# Fitting a nanobody to the helical face of ribosomal protein uL29

Exposed phenylalanines, flanked by lysines and acidic residues, posed the chemical problem at this site: a binder had to cover greasy rings without stranding the charges beside them. The target was large ribosomal subunit protein uL29 from Acidobacteriota. All structures and binding outcomes here were computed, and none came from an assay.

Target: MKRKEQMDQLREMNAEELNEQADALKESLFRLKFRKTLGVGETVNDIRREKKTLARVYTLIGQKSKEEAGS

Starting nanobody: QVQLVESGGGSVQAGGSLRLSCAASGNLSNFDFVGWFRQAPGKEREGVAALNTSRGTTYYADSVKGRFTVSLDNAKNTVYLQMNSLKPEDTALYYCAAIEFVGDDETGDVEEEDYWGQGTQVTVSA

Computed backbone of the complex, before any changes:
């Protein structure tokens, strides 16, 4: 349910907006690595969730690149 | 694939300064983050100072803010750590790291790829 809403929001973004999303996710993932992990369970779930979101963003960036080239 | 080689470590008295260098065999701007981590005996590795290569944003551990400065020279593929006002608590093995978040074709997920140097020892005596 919430994943479908997130995916729909990401699909409406152009390539520039998707790159900004990717940058924000990388920043968040790096900050978790840079600081020592204190809340083991919650931090692990946050990392997993953010990596999955970043993977979706990468996929959409690739799709937008193909659409722009094909147009 | 990148090879990272640290240099500039050594022994110094408290209050002193050292400058660490990390030379890379490849283009550091291709990674998402580059920087320095450290590990003291009996402790876990912790972040010290790092850069976002595309945005230029810097990150510092609270314990080193105002004393340490990280910088990147893209032309030389070298990242530096200037360490001032050194304290005995800064004693550790200092690692250079280059970090990239890449898609994994087999899983469809993102993997974190980390490249580390061998480390350079910094010892600060009272």
């Amino acid at each position: 349910m919430k994943r479908k809403e997130q995916m729909d929001q990401l699909r409406e973004m152009n390539a520039e907006e998707l790159n900004e999303q990717a940058d924000a996710l990388k920043e968040s993932l790096f900050r978790l690595k840079f600081r020592k992990t204190l809340g083991v369970g919650e931090t692990v779930n946050d990392i997993r969730r953010e990596k999955k979101t970043l993977a979706r963003v990468y996929t959409l960036i690739g799709q937008k690149s193909k659409e722009e080239a094909g147009s | 694939q990148v090879q990272l080689v640290e240099s500039g470590g050594g022994s110094v008295q408290a209050g002193g300064s050292l400058r660490l260098s990390c030379a890379a065999s490849g283009n550091l701007s291709n990674f998402d983050f580059v920087g320095w981590f450290r590990q003291a005996p009996g402790k876990e590795r912790e972040g010290v100072a790092a850069l976002n290569t595309s945005r230029g944003t810097t990150y510092y551990a609270d314990s080193v803010k105002g004393r340490f400065t990280v910088s990147l020279d893209n032309a030389k593929n070298t990242v530096y750590l200037q360490m001032n006002s050194l304290k005995p608590e800064d004693t550790a093995l200092y690692y250079c790291a280059a970090i990239e978040f890449v898609g994994d074709d087999e899983t469809g997920d993102v993997e974190e790829e980390d490249y580390w140097g061998q480390g350079t020892q910094v010892t600060v005596s009272a």

Numbering runs sequentially along each chain, not by an antibody scheme. Every change was made in the nanobody, whose first sequence served as the initial working design.

## Phe33Val and Tyr59Trp

Phe33 in CDR1 lay against target Lys26, Glu27 and Phe30. Tyr59 in CDR2 hydrogen-bonded to Glu27 and touched Phe30 and Phe34. The complex bearing both changes was predicted to be looser. Valine kept only Phe30, which tryptophan merely grazed, so lost packing and the missing hydrogen bond probably both contributed.

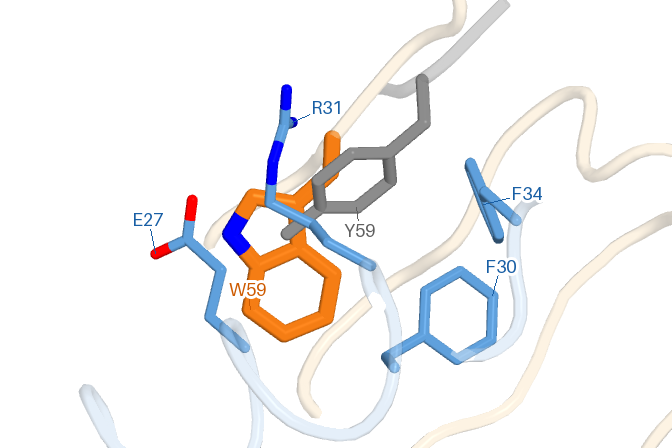
Tyr59Trp near target Glu27, Phe30 and Phe34, with the old side chain gray, the new one orange and target residues blue. Only one of the repeated predictions is pictured each time, with dashes for its possible hydrogen bonds; the discussion ignores those that don't recur across predictions.

## Phe33Tyr and Phe101Leu

Phe33 changed alongside CDR3's Phe101, which contacted target Lys26 and Leu29 and bonded to Tyr58 through its backbone. The predicted effect on binding was unfavorable. Tyr33 traded packing against Glu27 for a hydrogen bond to its backbone, and Leu101 kept the same partners. The contacts offered no clear explanation.

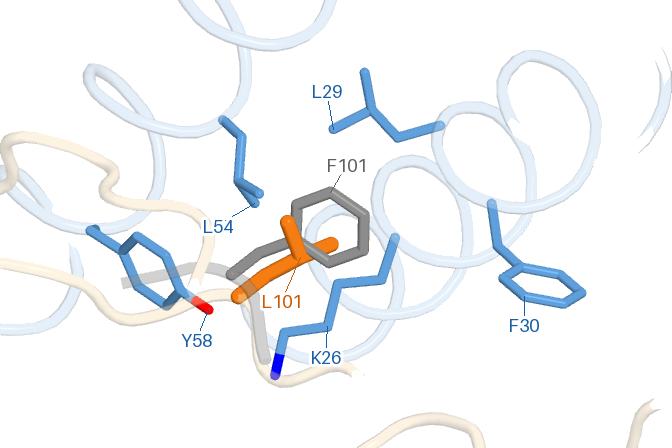
Phe101Leu near target Lys26, Leu29 and Tyr58.

## Ser54Arg and Tyr59Arg

Ser54 in CDR2 had no stable partner, while Tyr59 bonded to target Glu27. With both arginines introduced, predicted binding improved, and this candidate became the working design. Arg59 formed a salt bridge with Glu27 and still touched Phe34. That charge pairing may have outweighed Arg54's position near the target's like-charged Lys26.

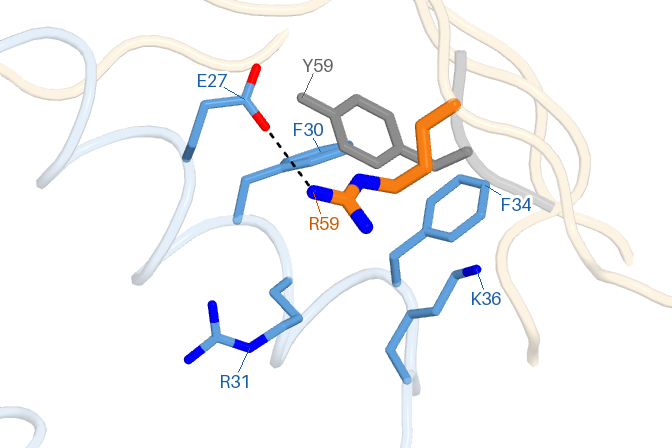
Tyr59Arg near target Glu27, Phe30 and Phe34.

## Arg55Lys and Glu112Asp

Arg55 in CDR2 now only brushed target Asp23, and Glu112 in CDR3 paired with Lys33. Predicted affinity held about level, so the working design stood. Lys55 bridged to target Glu20, and Asp112 to both Lys33 and Lys51. Both changes conserved charge, and the added bridges brought no evident net gain.

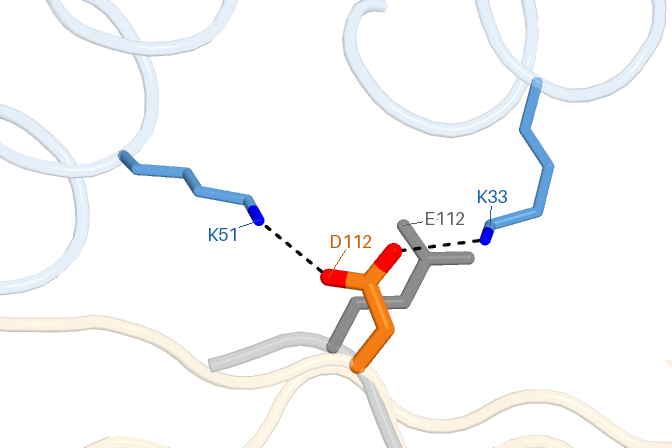
Glu112Asp near target Lys33 and Lys51.

## Asp109Thr and Glu112Asp

Asp109 in CDR3 skimmed target Lys52 and Ala55, and Glu112 paired with Lys33. The modelled complex was tighter, and both changes were carried forward. Thr109 remained peripheral, Asp112 again bridged Lys33 and Lys51, and binder Phe101 gained Phe30 and Lys33. The previous candidate shared those gains, so the difference may have come from Thr109 or from keeping Arg55.

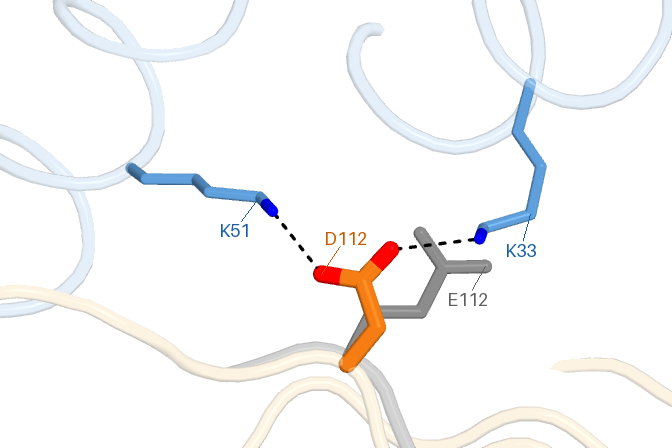
Glu112Asp beside target Lys33 and Lys51.

## Phe101Gln and Gly103Leu

Phe101 now covered target Lys26, Leu29, Phe30 and Lys33, while nearby Gly103 grazed Tyr58. The computed effect was strongly unfavorable. Gln101 kept only Lys26 and the backbone bond to Tyr58, Leu103 reached Ala55, and binder Asp112 lost Lys51. A polar amide was probably a poor cover for this largely nonpolar patch.

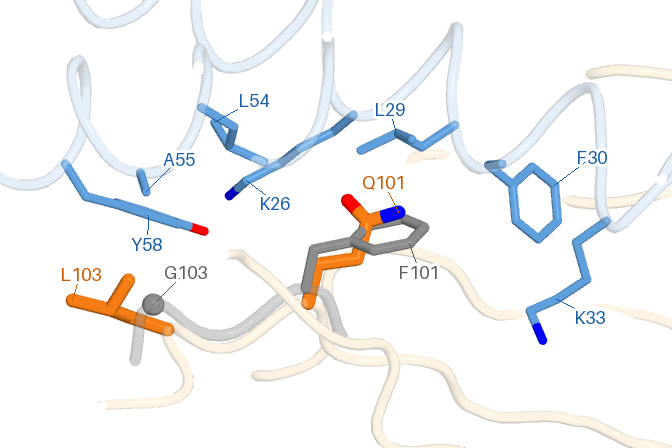
Phe101Gln and Gly103Leu near target Lys26, Leu29, Phe30 and Ala55.

## Phe33Ser, Arg55Asn and Ile99Tyr

Phe33 and CDR3's Ile99 both rested on target Phe30, and Arg55 paired with Asp23. Together these changes greatly weakened predicted binding. The candidate could not be placed reliably on the target, leaving no contacts to interpret. Disturbing two neighbors of Phe30 while removing a salt bridge was a plausible cause.

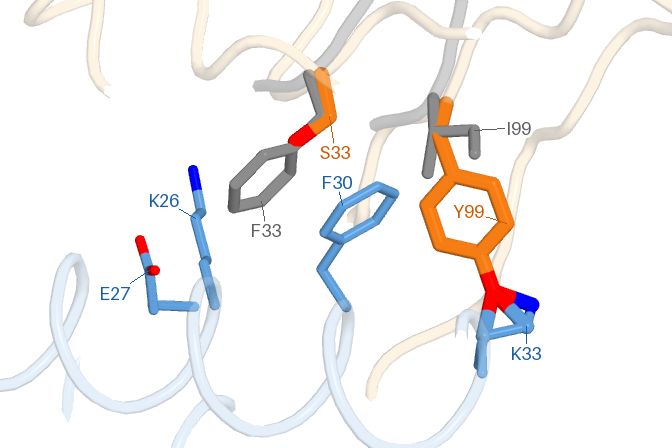
Phe33Ser and Ile99Tyr, drawn with target Lys26, Glu27, Phe30 and Lys33.

## Asp32Leu and Asp112Thr

Asp32 in CDR1 paired with target Lys26, and Asp112 with Lys33 and Lys51. Predicted affinity fell sharply. Leu32 still touched Lys26, which found another partner in binder Glu100, but Thr112 hardly reached either of its lysines. Binder Phe101 also lost its bond to Tyr58. Neutral side chains apparently could not replace the carboxylates.

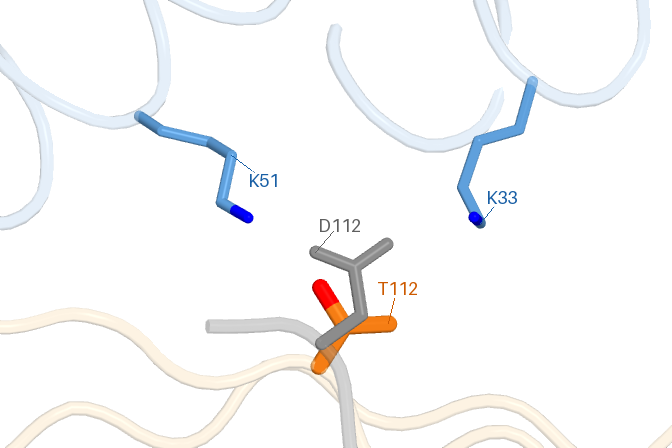
Asp112Thr near target Lys33 and Lys51.

## Arg55Asn and Val110Tyr

Arg55 bridged to target Asp23, and Val110 in CDR3 nestled among Lys51, Leu54, Ala55 and Tyr58. The resulting complex was modelled as looser. Asn55 had no lasting contact, and Tyr110 kept only Lys51 and Leu54. The lost bridge, a ring too bulky for valine's niche, or both could have been responsible.

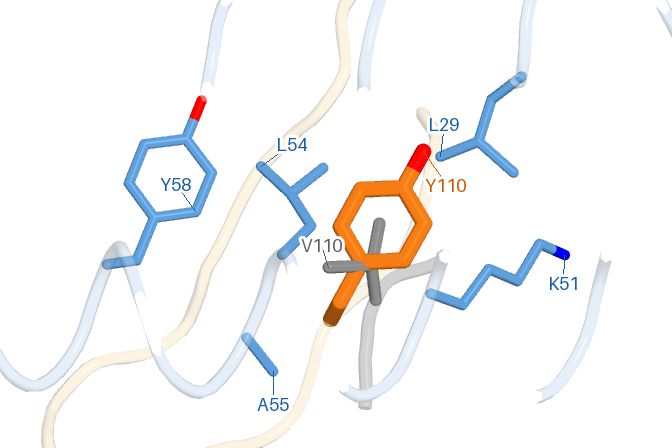
Val110Tyr near target Lys51, Leu54, Ala55 and Tyr58.

## Asp32Phe, Phe33Asn and Val102Leu

Asp32 paired with target Lys26, Phe33 spanned Lys26, Glu27 and Phe30, and CDR3's Val102 brushed Tyr58. The predicted effect was unfavorable. Phe32 lay against Asp23, Lys26 and Glu27, Asn33 kept only Phe30, and Leu102 had no stable partner. Shifting the ring one position probably left it over charged residues that suited it less.

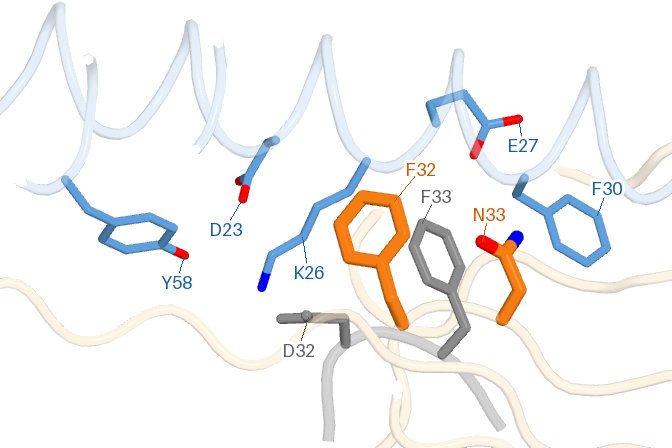
Asp32Phe and Phe33Asn near target Asp23, Lys26, Glu27 and Phe30.

## Phe33Ile and Gly108His

Phe33 covered target Lys26, Glu27 and Phe30, while CDR3's Gly108 skimmed Lys52 and Ala55. With both replaced, predicted binding weakened. His108 stayed marginal and Ile33, like valine earlier, reached only Phe30. Framework Phe37 lost target Phe30 and Phe34, and Gly47 lost its backbone bond to Phe34, suggesting a less snug fit.

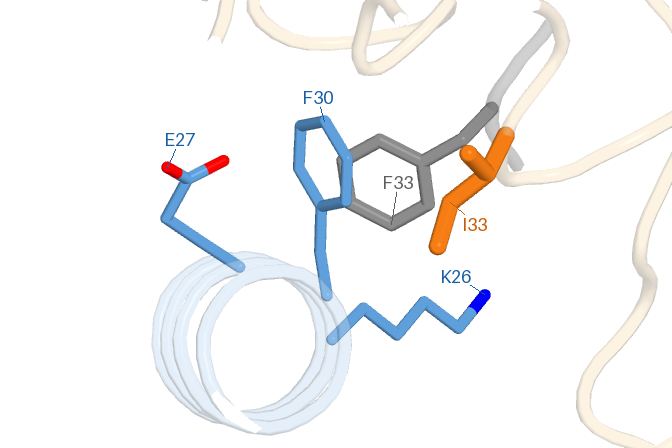
Phe33Ile near target Lys26, Glu27 and Phe30.

## Ile99Leu and Thr109Phe

Ile99 touched target Phe30 and Lys33, and Thr109 lightly met Arg48, Lys51, Lys52 and Ala55. Computed affinity worsened. Leu99 kept both partners, whereas Phe109 only grazed Ala55. An exposed ring beside a basic surface may have been costly, though the contacts did not settle it.

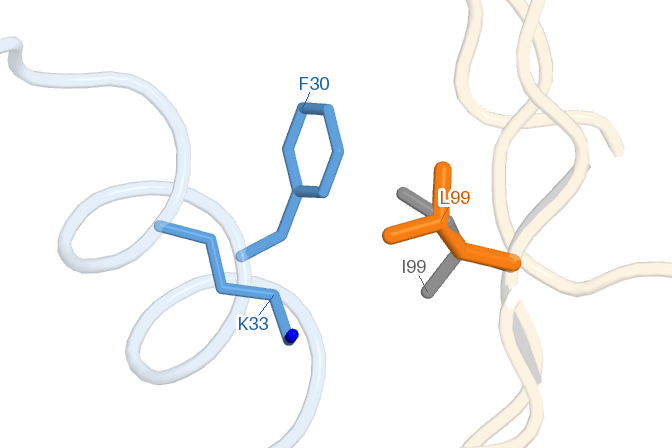
Ile99Leu near target Phe30 and Lys33.

## Phe33Met and Asp114Ser

Phe33 sat on target Lys26, Glu27 and Phe30, and CDR3's Asp114 paired with Lys33. The complex was predicted to be much looser. Met33 preserved phenylalanine's partners, but Ser114 scarcely reached Lys33, and binder Gly47 and Ala50 lost target Phe34. The missing salt bridge was a likely contributor, although it was not tested alone.

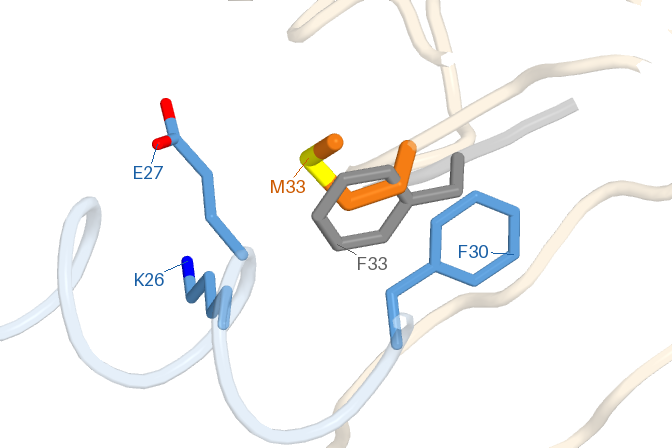
Phe33Met near target Lys26, Glu27 and Phe30.

## Phe101Asp and Asp112Asn

Phe101 covered the patch around target Leu29 and Phe30, and Asp112 bridged Lys33 and Lys51. The predicted effect was severely unfavorable, and no dependable binding arrangement emerged. Charge had been put on a greasy surface and removed from between two lysines, and either could have hurt.

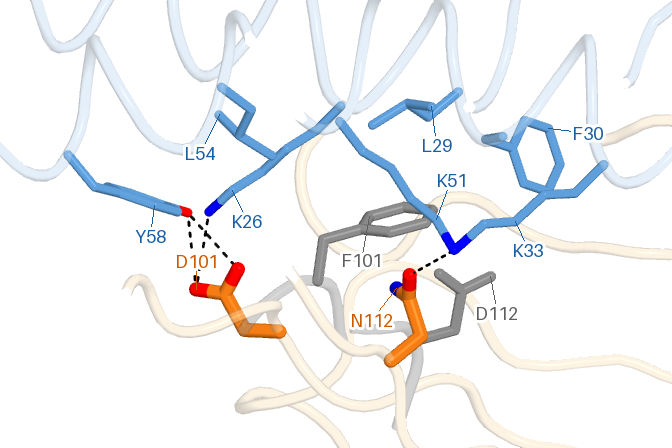
Phe101Asp and Asp112Asn, drawn with target Leu29, Phe30, Lys33 and Lys51.

## Arg59Glu and Ile99Glu

Arg59 paired with target Glu27 and touched Arg31 and Phe34, while Ile99 met Phe30 and Lys33. Introducing both glutamates weakened modelled binding. Glu59 bridged to target Arg35 and Glu99 to Lys33, but position 99 lost Phe30, and framework Phe37 and Gly47 lost their hold on the target's rings. New salt bridges seemingly did not repay the lost packing.

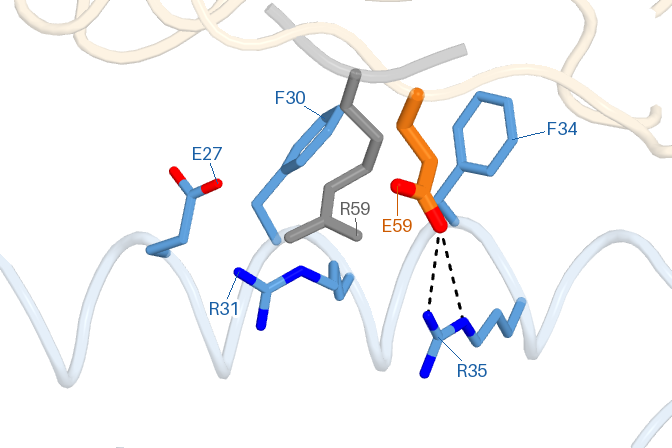
Arg59Glu near target Glu27, Phe34 and Arg35.

## Thr58Arg, Phe101Trp and Gly103Tyr

Binder Thr58 in CDR2 had no stable partner, Phe101 covered target Lys26, Leu29, Phe30 and Lys33, and Gly103 grazed target Tyr58. Predicted affinity improved, and all three changes were kept. Trp101 added Leu54, though the backbone bond to Tyr58 disappeared. Tyr103 rested on Ala55 and Tyr58 and hydrogen-bonded to target Thr59, while Arg58 found no partner. Binder Glu111 took up Lys51 as Val110 lost Lys51 and Tyr58. Broader aromatic coverage was the likeliest benefit, but no change was isolated.

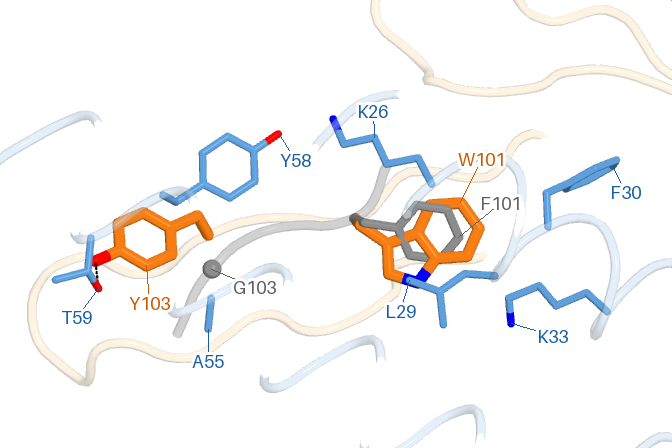
Phe101Trp and Gly103Tyr near target Leu29, Phe30, Ala55, Tyr58 and Thr59.

## What the predictions favored

The best design carried Ser54Arg, Thr58Arg, Tyr59Arg, Phe101Trp, Gly103Tyr, Asp109Thr and Glu112Asp. It was predicted to bind far better than the start, with moderate confidence in its interface.

Final nanobody: QVQLVESGGGSVQAGGSLRLSCAASGNLSNFDFVGWFRQAPGKEREGVAALNTRRGTRRYADSVKGRFTVSLDNAKNTVYLQMNSLKPEDTALYYCAAIEWVYDDETGTVEDEDYWGQGTQVTVSA

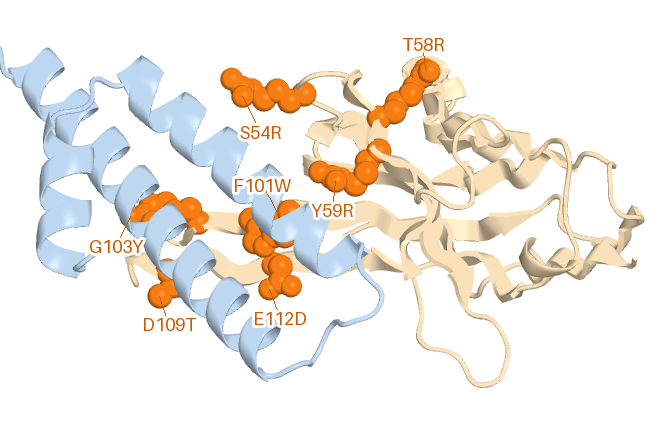
The final complex, with the target pale blue, the binder pale orange and side chains that differ from the start as orange spheres.

The predictions favored a nonpolar center. Binder Phe33, Phe37, Ile99 and Trp101 surrounded target Phe30, while the framework held Phe34 through Phe37 and the Gly47 backbone. Large aromatics at 101 and 103, with compact Val110, extended coverage toward target Leu54, Ala55 and Tyr58.

Around that center they favored complementary charge: arginines at 54, 55 and 59 facing target Asp23 and Glu27, and carboxylates at 32, 111, 112 and 114 facing Lys26, Lys33 and Lys51.

They argued against replacing Phe33, putting polar side chains at 99 or 101, placing rings at 109 or 110, and neutralizing positions 32, 55, 112 or 114. Because changes always came in groups, each of these preferences remained an inference.